# Designing a minibinder for an L,D-transpeptidase

The target is an L,D-transpeptidase from Actinomyces oris.

Target sequence: MPHSTENRVVPNGPERFAYQAKAGEKWVDVNLTDSTPTAYEGQKVVYGPILINHGGVGHETVTGNYKIYLRYQAQDMGCTPEWPYCERGVPWVSYWLDSYALHGAPWVKEFGIGTDESSHGCINIPVPDAQAIWQWSEIGTTVVTHY

Starting minibinder: DAELDALLLAMGTTEEDRREIARAFREAARSGRPRYKAEPTAEPGRYALRLFVYDPDDPDADEDDLILVELDVDGEELDALIRILRKQQAEAAQ

A model of the two together, with the target as the first chain:
């Protein structure tokens, strides 16, 4: 029977990111497999990783390289007649594509790989961590989402 | 405001974002003076336009801490949005 070895080969040299950040560039690496955003400046981690929730089955968070183009300190979400939900004063909101955003999620009780706390595609972040990312980031900060 | 809605649509915003940005413009206009700041981004020709308001009950409030909305614009969009904000301010002041 084959046995796993304790001494697997580990590549020498730096890991290659899918995204090639410029030196000192602010960007957020969102690992959807681990449910963790990590904030970088170039190759340097400046915040995180943070355990978060993202889009559930049928509402998967899109993958790709995007830029923050619209930010709110607080925003009401889904508070219109055509939506079955209303979250008022959602804090620390940064949109990077259409309706996809990083934001604080004060209504979430547990973060991480879970079932009943999945989103409709947004990245739901504990409020203190969302504040830190929002205050560090800016219009034009890159958001990379991947598995 | 039909002019604002048309500009925001041309910029590629969603309907929900257009409603929320329009709300932020009305709130900024009601403050008596348009409160905005525009700064270049790292991308040439792109600007971050911030609309904000201060808390009138806090004499030490920093205007930069009360951001209603911040959006990515080019120079033509910036000029148009500022003009719209000033028009709304003039309408709110009558």
């Amino acid at each position: 029977m084959p046995h796993s070895t304790e001494n697997r080969v580990v590549p020498n040299g730096p890991e290659r990111f899918a995204y090639q950040a410029k030196a000192g560039e602010k960007w957020v690496d969102v690992n959807l497999t681990d449910s963790t955003p990590t904030a970088y400046e170039g190759q340097k981690v400046v915040y995180g990783p943070i355990l978060i929730n993202h889009g559930g089955v049928g509402h998967e968070t899109v993958t790709g390289n995007y830029k923050i183009y619209l930010r709110y300190q607080a925003q009401d979400m889904g508070c219109t007649p055509e939506w079955p939900y209303c979250e008022r004063g959602v804090p620390w909101v940064s949109y990077w594509l259409d309706s996809y955003a990083l934001h604080g999620a004060p209504w979430v009780k547990e973060f991480g790989i879970g079932t009943d706390e999945s989103s409709h595609g947004c990245i739901n972040i504990p409020v203190p961590d969302a504040q830190a990312i929002w205050q560090w980031s800016e219009i034009g900060t890159t958001v990379v989402t991947h598995y | 405001d039909a002019e604002l809605d048309a500009l925001l649509l041309a910029m590629g915003t969603t309907e929900e974002d257009r409603r929320e940005i329009a709300r932020a413009f009305r709130e900024a206009a009601r403050s008596g003076r348009p409160r905005y700041k525009a700064e270049p981004t790292a991308e040439p020709g792109r600007y971050a336009l911030r609309l904000f308001v201060y808390d009138p009950d806090d004499p030490d409030a920093d205007e930069d801490d009360l951001i209603l909305v911040e959006l990515d614009v080019d120079g033509e969009e910036l000029d148009a949005l500022i003009r719209i904000l000033r028009k709304q301010q003039a309408e709110a002041a009558q």

Nothing here has been measured in a lab: the structures are computed, and each effect is judged from the predicted interface.

## The binder's third strand and loop position 41

What happens when the starting binder takes T to Y at position 41, in a loop, and L to W at position 68, in its third strand? Predicted binding is weaker. T41 rests against the target's I139, while L68 only grazes the target's Y72 and Q73. Two bulky rings may crowd these spots, but the candidate has no reliable placement to confirm that. The start remains the working design.

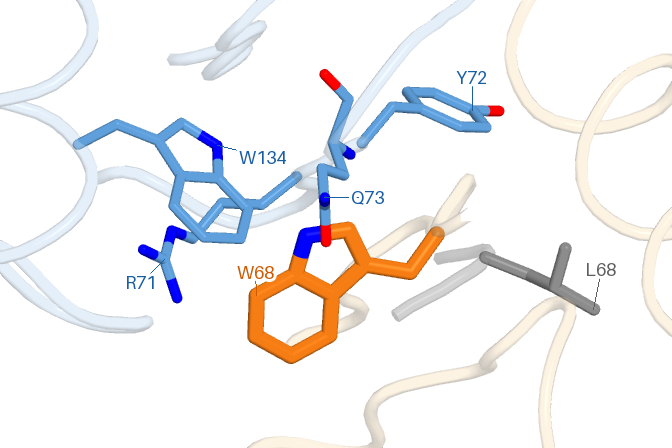
L to W at binder position 68, laid onto the earlier pose near the target's R71, Y72, Q73 and W134, with the old side chain gray, the new one orange and target residues blue. These views use one predicted model apiece and draw its polar contacts as dashes; the text goes by what most predictions agree on, which may be fewer bonds.

How does E to L at position 70, in the same strand, fare? It is expected to reduce affinity. The binder's E70 pairs its backbone with the target's R71, forms a salt bridge with it, and packs against both R71 and I139. The candidate's position is uncertain, but leucine cannot form that salt bridge, which is a plausible cost.

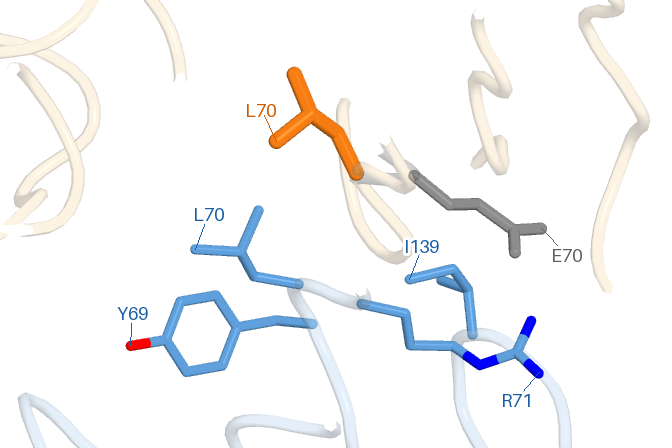
E to L at binder position 70, laid onto the earlier pose beside the target's Y69, L70, R71 and I139.

And D to E at position 72, further along the strand? This candidate is expected to be a weaker binder. The binder's D72 shares a backbone hydrogen bond with the target's Y69 and lies against Y69 and I139. Glutamate may push the same charge further into these largely nonpolar surroundings, though no dependable structure shows it.

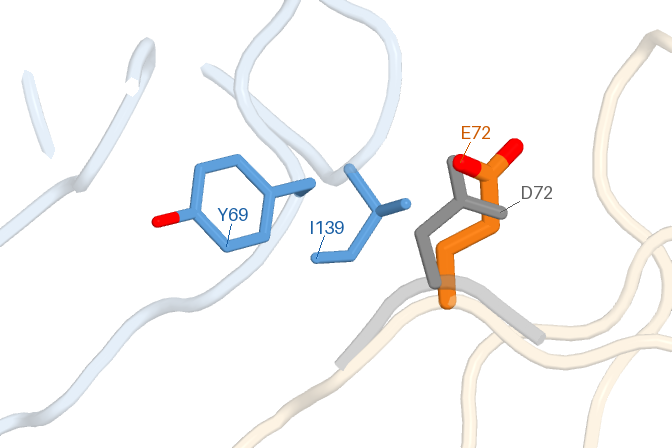
D to E at binder position 72, with the target's Y69 and I139.

## The second helix and third strand

What does R to L at position 19, in the binder's second helix, do? Predicted binding is about the same. R19 only brushes the target's T80 and E82, and leucine brushes T80 alone. The position seems to contribute little at this stage, and the change is not kept.

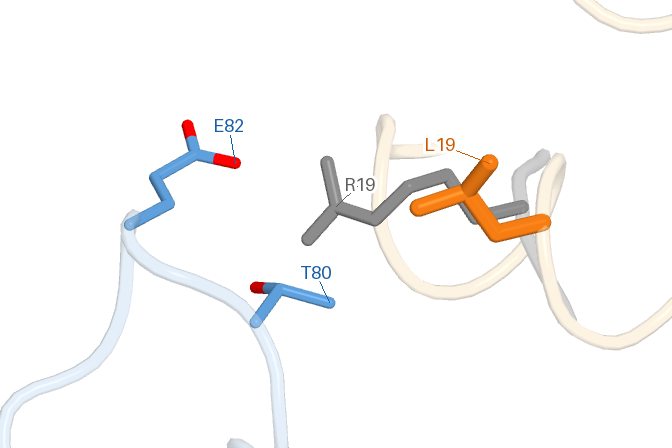
R to L at binder position 19, near the target's T80 and E82.

Suppose that helix instead takes R to S at position 19 and I to N at position 21? The pair is expected to reduce affinity. R19 is peripheral, whereas the binder's I21 makes a hydrophobic contact with the target's L70, for which polar asparagine is poorly suited. That makes position 21 a suspect, but neither change is tested alone and the new contacts are unclear.

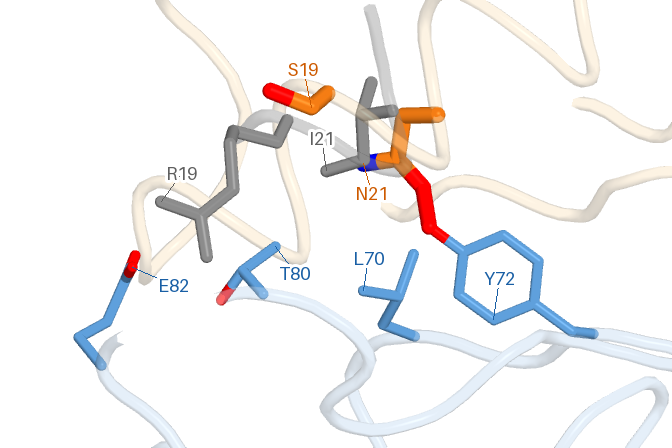
R to S at binder position 19 and I to N at position 21, with the target's L70, Y72, T80 and E82.

What about D to F at position 17, in the helix, with D to L at position 72, in the strand? Predicted binding is weaker. The binder's D17 sits against the target's L70, and its D72 against Y69 and I139. Both changes trade a charge for a hydrophobic group, yet no convincing complex emerges, and their effects cannot be separated.

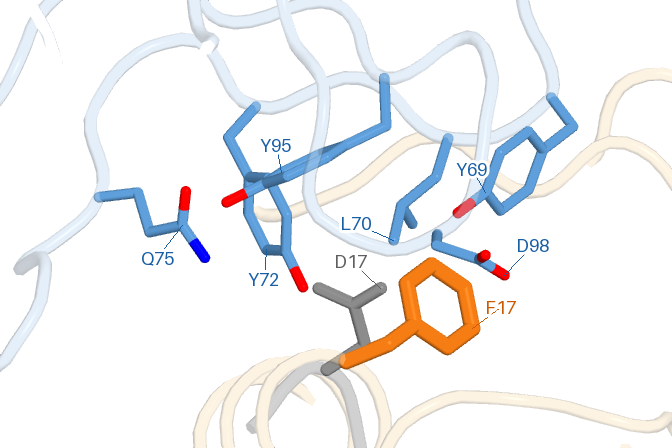
D to F at binder position 17, laid onto the earlier pose among the target's L70, Y72, Q75 and Y95.

Does E to D at position 70 matter? Affinity is expected to stay about level, although the candidate's placement is doubtful. Aspartate is shorter but keeps the negative charge that pairs with the target's R71. Set beside the leucine result, this suggests that charge counts for more than length here. The working design keeps E70.

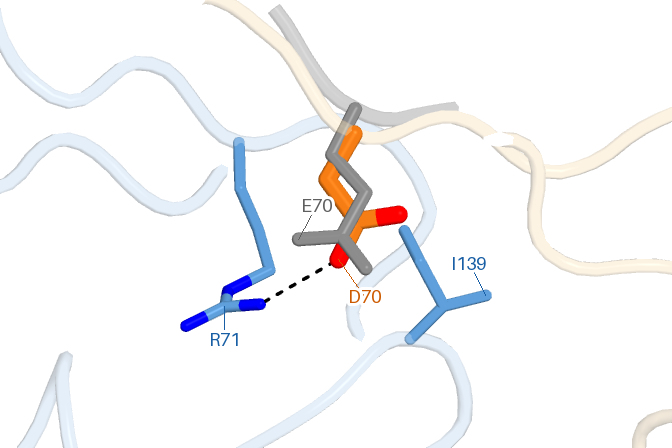
E to D at binder position 70, with the target's R71 and I139.

What follows from E to R at position 20, in the second helix? A weaker binder is expected. The binder's E20 lies against the target's Y72 and Q75. Arginine is longer and opposite in charge, and either difference could upset that fit; the predicted complex is too uncertain to say which.

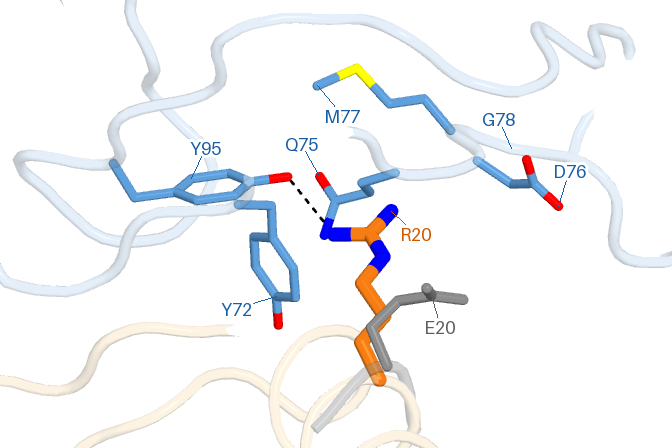
E to R at binder position 20, near the target's Y72, Q75, D76 and Y95.

## The third strand and other interface positions

How does the binder respond to L to M at position 71, in the third strand? This is expected to enhance affinity greatly, and the candidate becomes the working design. Both side chains make only glancing contact with the target's Y69, L70 and I139. The binder's E70 also stops packing against the target's R71, while keeping its salt bridge and backbone bond. Flexible methionine may let the strand settle better, but the contacts do not explain the gain.

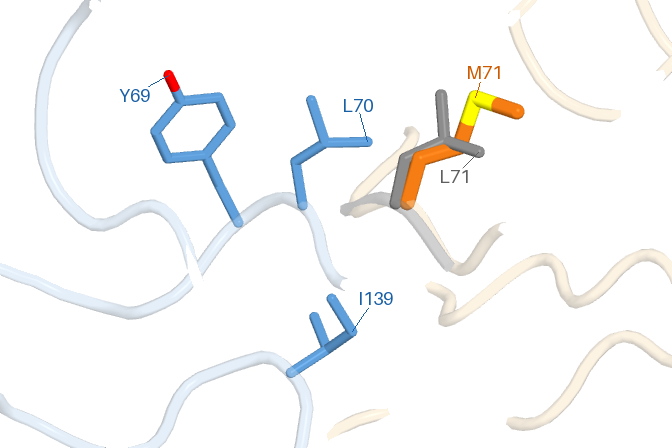
L to M at binder position 71, with the target's Y69, L70 and I139.

With M71 in place, what comes of D to E at position 17 and E to D at position 70? Predicted binding is much weaker, and the candidate cannot be placed with confidence. Both charges are retained, but the side chain against the target's L70 lengthens and the one reaching R71 shortens. Aspartate at 70 made little difference earlier, which casts suspicion on position 17, though that test lacked M71.

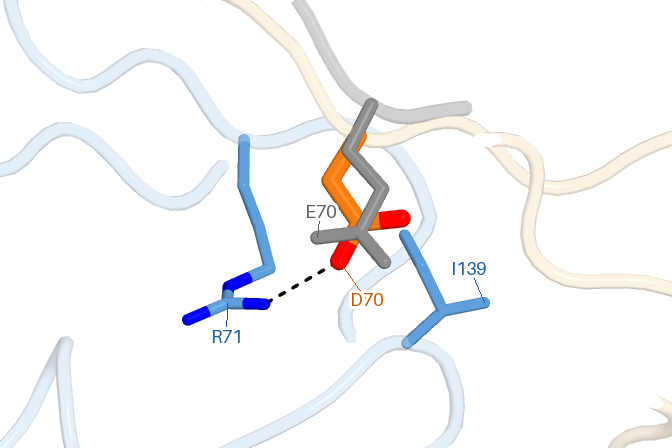
E to D at binder position 70, beside the target's R71 and I139.

What if the strand takes E to Q at position 70 and D to M at position 72? The candidate is expected to be a far weaker binder. Glutamine resembles glutamate but cannot form a salt bridge with the target's R71, and methionine puts a longer chain where aspartate meets Y69 and I139. Losing the charge at 70 fits the earlier pattern, but without a trustworthy structure or separate tests, either change could be responsible.

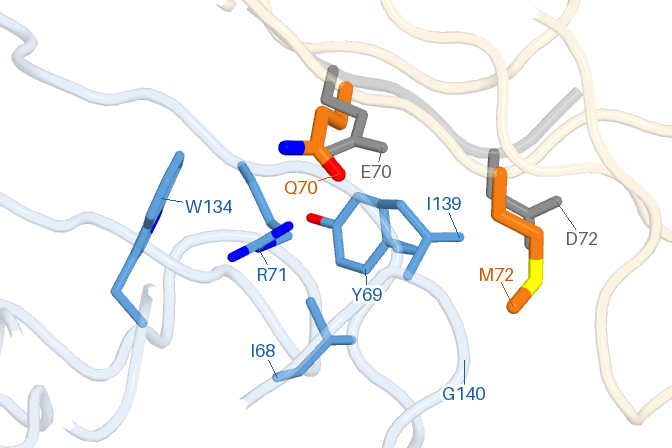
E to Q at binder position 70 and D to M at position 72, near the target's Y69, R71, W134 and I139.

And T to S at position 41 together with D to P at position 72? These are expected to reduce affinity sharply, and the binder's position becomes unclear. Serine lacks a methyl group that T41 can offer the target's I139. Proline has no backbone NH and fits poorly within strands, so it may disrupt the pairing of position 72 with the target's Y69.

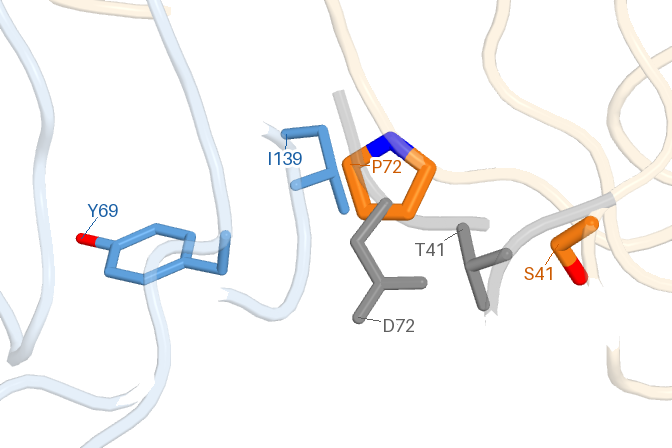
T to S at binder position 41 and D to P at position 72, with the target's Y69 and I139.

How do A to V at position 48, in the second strand, and V to S at position 69, in the third, work out? Predicted binding is far weaker. The binder's A48 touches the target's I139, and its V69 packs against the target's Y72. Valine may crowd the first contact, while small, polar serine may weaken the second. Neither idea can be checked in so uncertain a complex.

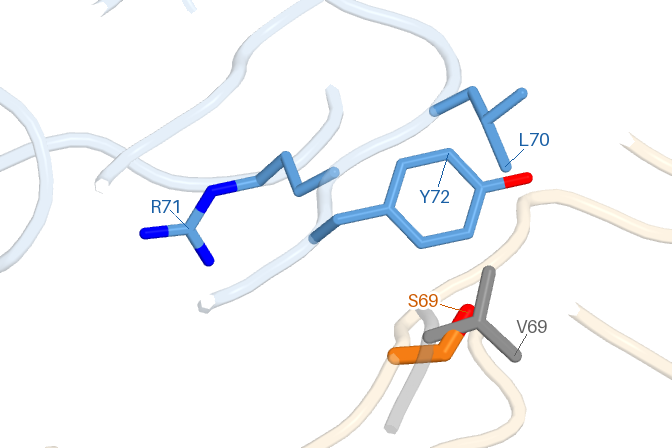
V to S at binder position 69, with the target's L70, R71 and Y72.

## The helices and the second and third strands

What is the effect of E to P at position 15, early in the second helix? Predicted binding is essentially unchanged. The binder's E15 sits near the target's E82, a like charge, whereas proline makes no lasting contact with the target. The repulsion may matter little, and proline is often tolerated at the start of a helix. E15 stays.

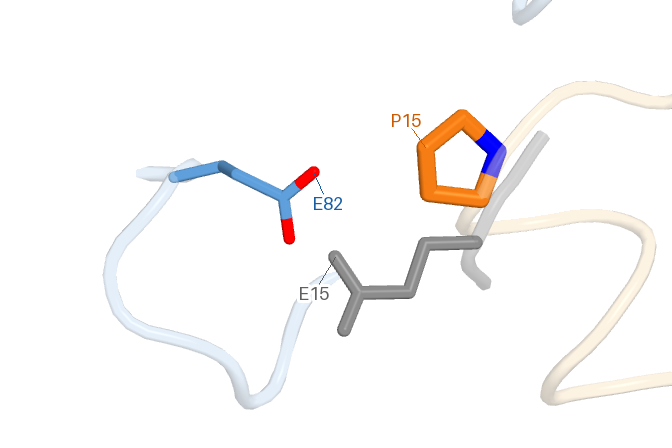
E to P at binder position 15, near the target's E82.

What about D to E at position 17 again, now with A to Q at position 48? The pair is expected to reduce affinity greatly, and no clear binding arrangement results. Longer side chains now occupy the spots against the target's L70 and I139. Both candidates with glutamate at 17 fare badly, as do both with a larger residue at 48, so either spot may be short of room.

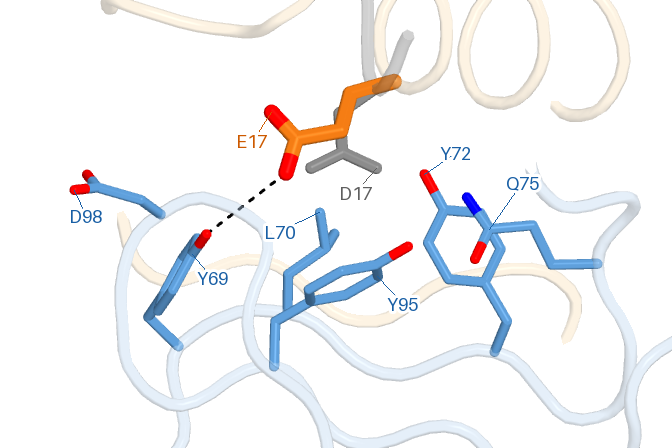
D to E at binder position 17, among the target's L70, Y72, Q75 and Y95.

What happens with D to N at position 17 and D to L at position 72? This candidate is expected to be a much stronger binder, and it becomes the working design. Where D17 packs only against the target's L70, N17 also packs against Y72 and Y95 and forms hydrogen bonds with Y72 and Q75. Asparagine is about the size of aspartate, but is neutral and can donate hydrogen bonds.

The binder's L72 keeps the backbone bond to the target's Y69 and offers Y69 and I139 a hydrophobic surface in place of a charge. The same leucine was in a weaker candidate with F17 and without M71, so context seems to matter, and neither change can take sole credit.

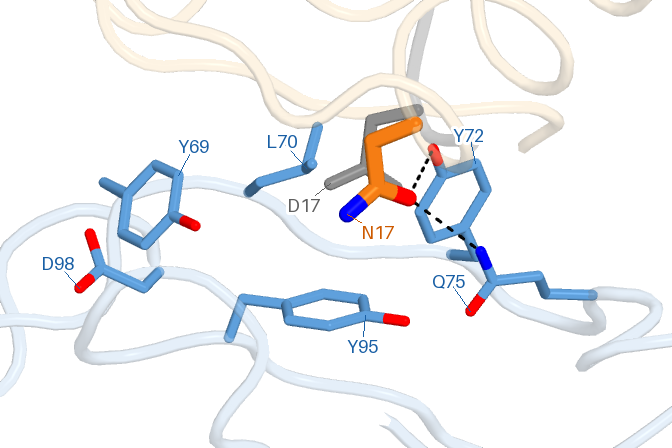
D to N at binder position 17, among the target's L70, Y72, Q75 and Y95.

Where do L to Y at position 66, in the third strand, and Q to K at position 89, in the third helix, lead? Affinity is expected to be much the same. Tyrosine packs against the target's Q73, which leucine only skims, and position 89 has no steady target contact either way. A salt bridge also appears between the binder's R23 and the target's D76. Added contacts need not improve a prediction, and neither change is carried forward.

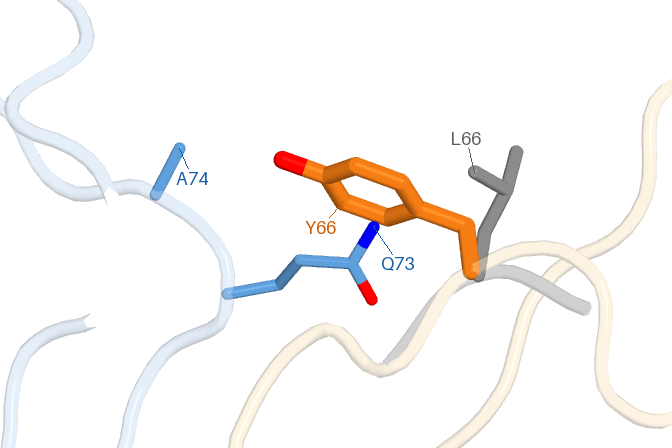
L to Y at binder position 66, with the target's Q73 and A74.

What do A to F at position 48 and L to V at position 72 bring? Predicted binding is much weaker. Both new side chains still touch the target's I139, but position 72 loses its packing and its backbone bond with the target's Y69. Valine may be too short, or the phenylalanine ring may nudge the strands apart. The working design keeps A48 and L72.

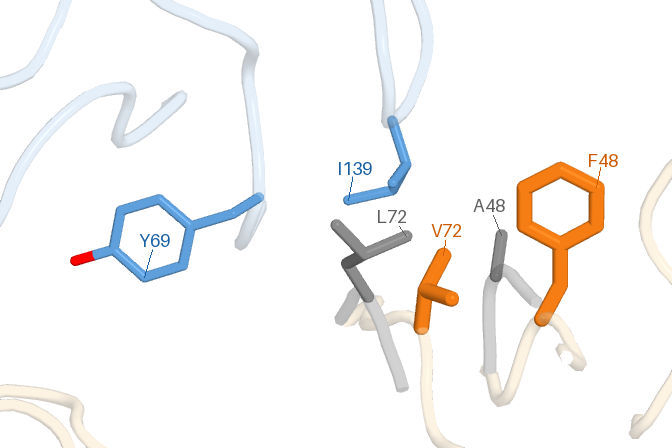
A to F at binder position 48 and L to V at position 72, with the target's Y69 and I139.

## What this target wants from a binder

The best design carries D to N at position 17, L to M at position 71 and D to L at position 72. It is expected to be a far stronger binder than the start, and its interface is predicted with confidence.

Final minibinder: DAELDALLLAMGTTEENRREIARAFREAARSGRPRYKAEPTAEPGRYALRLFVYDPDDPDADEDDLILVEMLVDGEELDALIRILRKQQAEAAQ

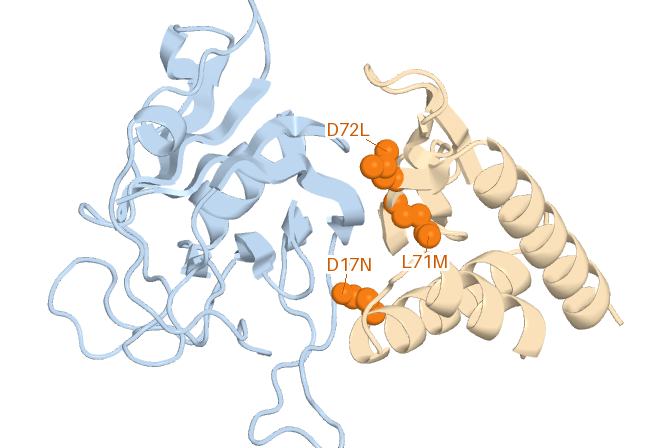
The whole final complex, with the target pale blue, the binder pale orange and the side chains that differ from the start as orange spheres.

The predictions favor a binder strand that pairs with the target's strand, through backbone bonds from binder positions 70 and 72 to R71 and Y69. Position 70 appears to need a negative charge for the target's R71. Methionine is favored at 71, for reasons that remain unclear, and leucine at 72, at least alongside N17 and M71. The binder's V69 packs against the target's Y72, and its I67, never varied, meets Q73 and W134.

On the second helix, the predictions favor a compact, neutral amide at 17 that can hydrogen bond to the target's Y72 and Q75. They also support keeping glutamate at 20 and hydrophobic isoleucine at 21, against the target's L70. Positions 15, 19, 66 and 89 seem more forgiving, although the binder's R19 forms a salt bridge with the target's E82 in the final design.

The predictions argue against removing the charge at 70, arginine at 20 and glutamate at 72. On the less certain evidence of paired changes, they also disfavor longer side chains at 17, anything larger than alanine at 48, polar residues at 21 and 69, and proline or valine at 72.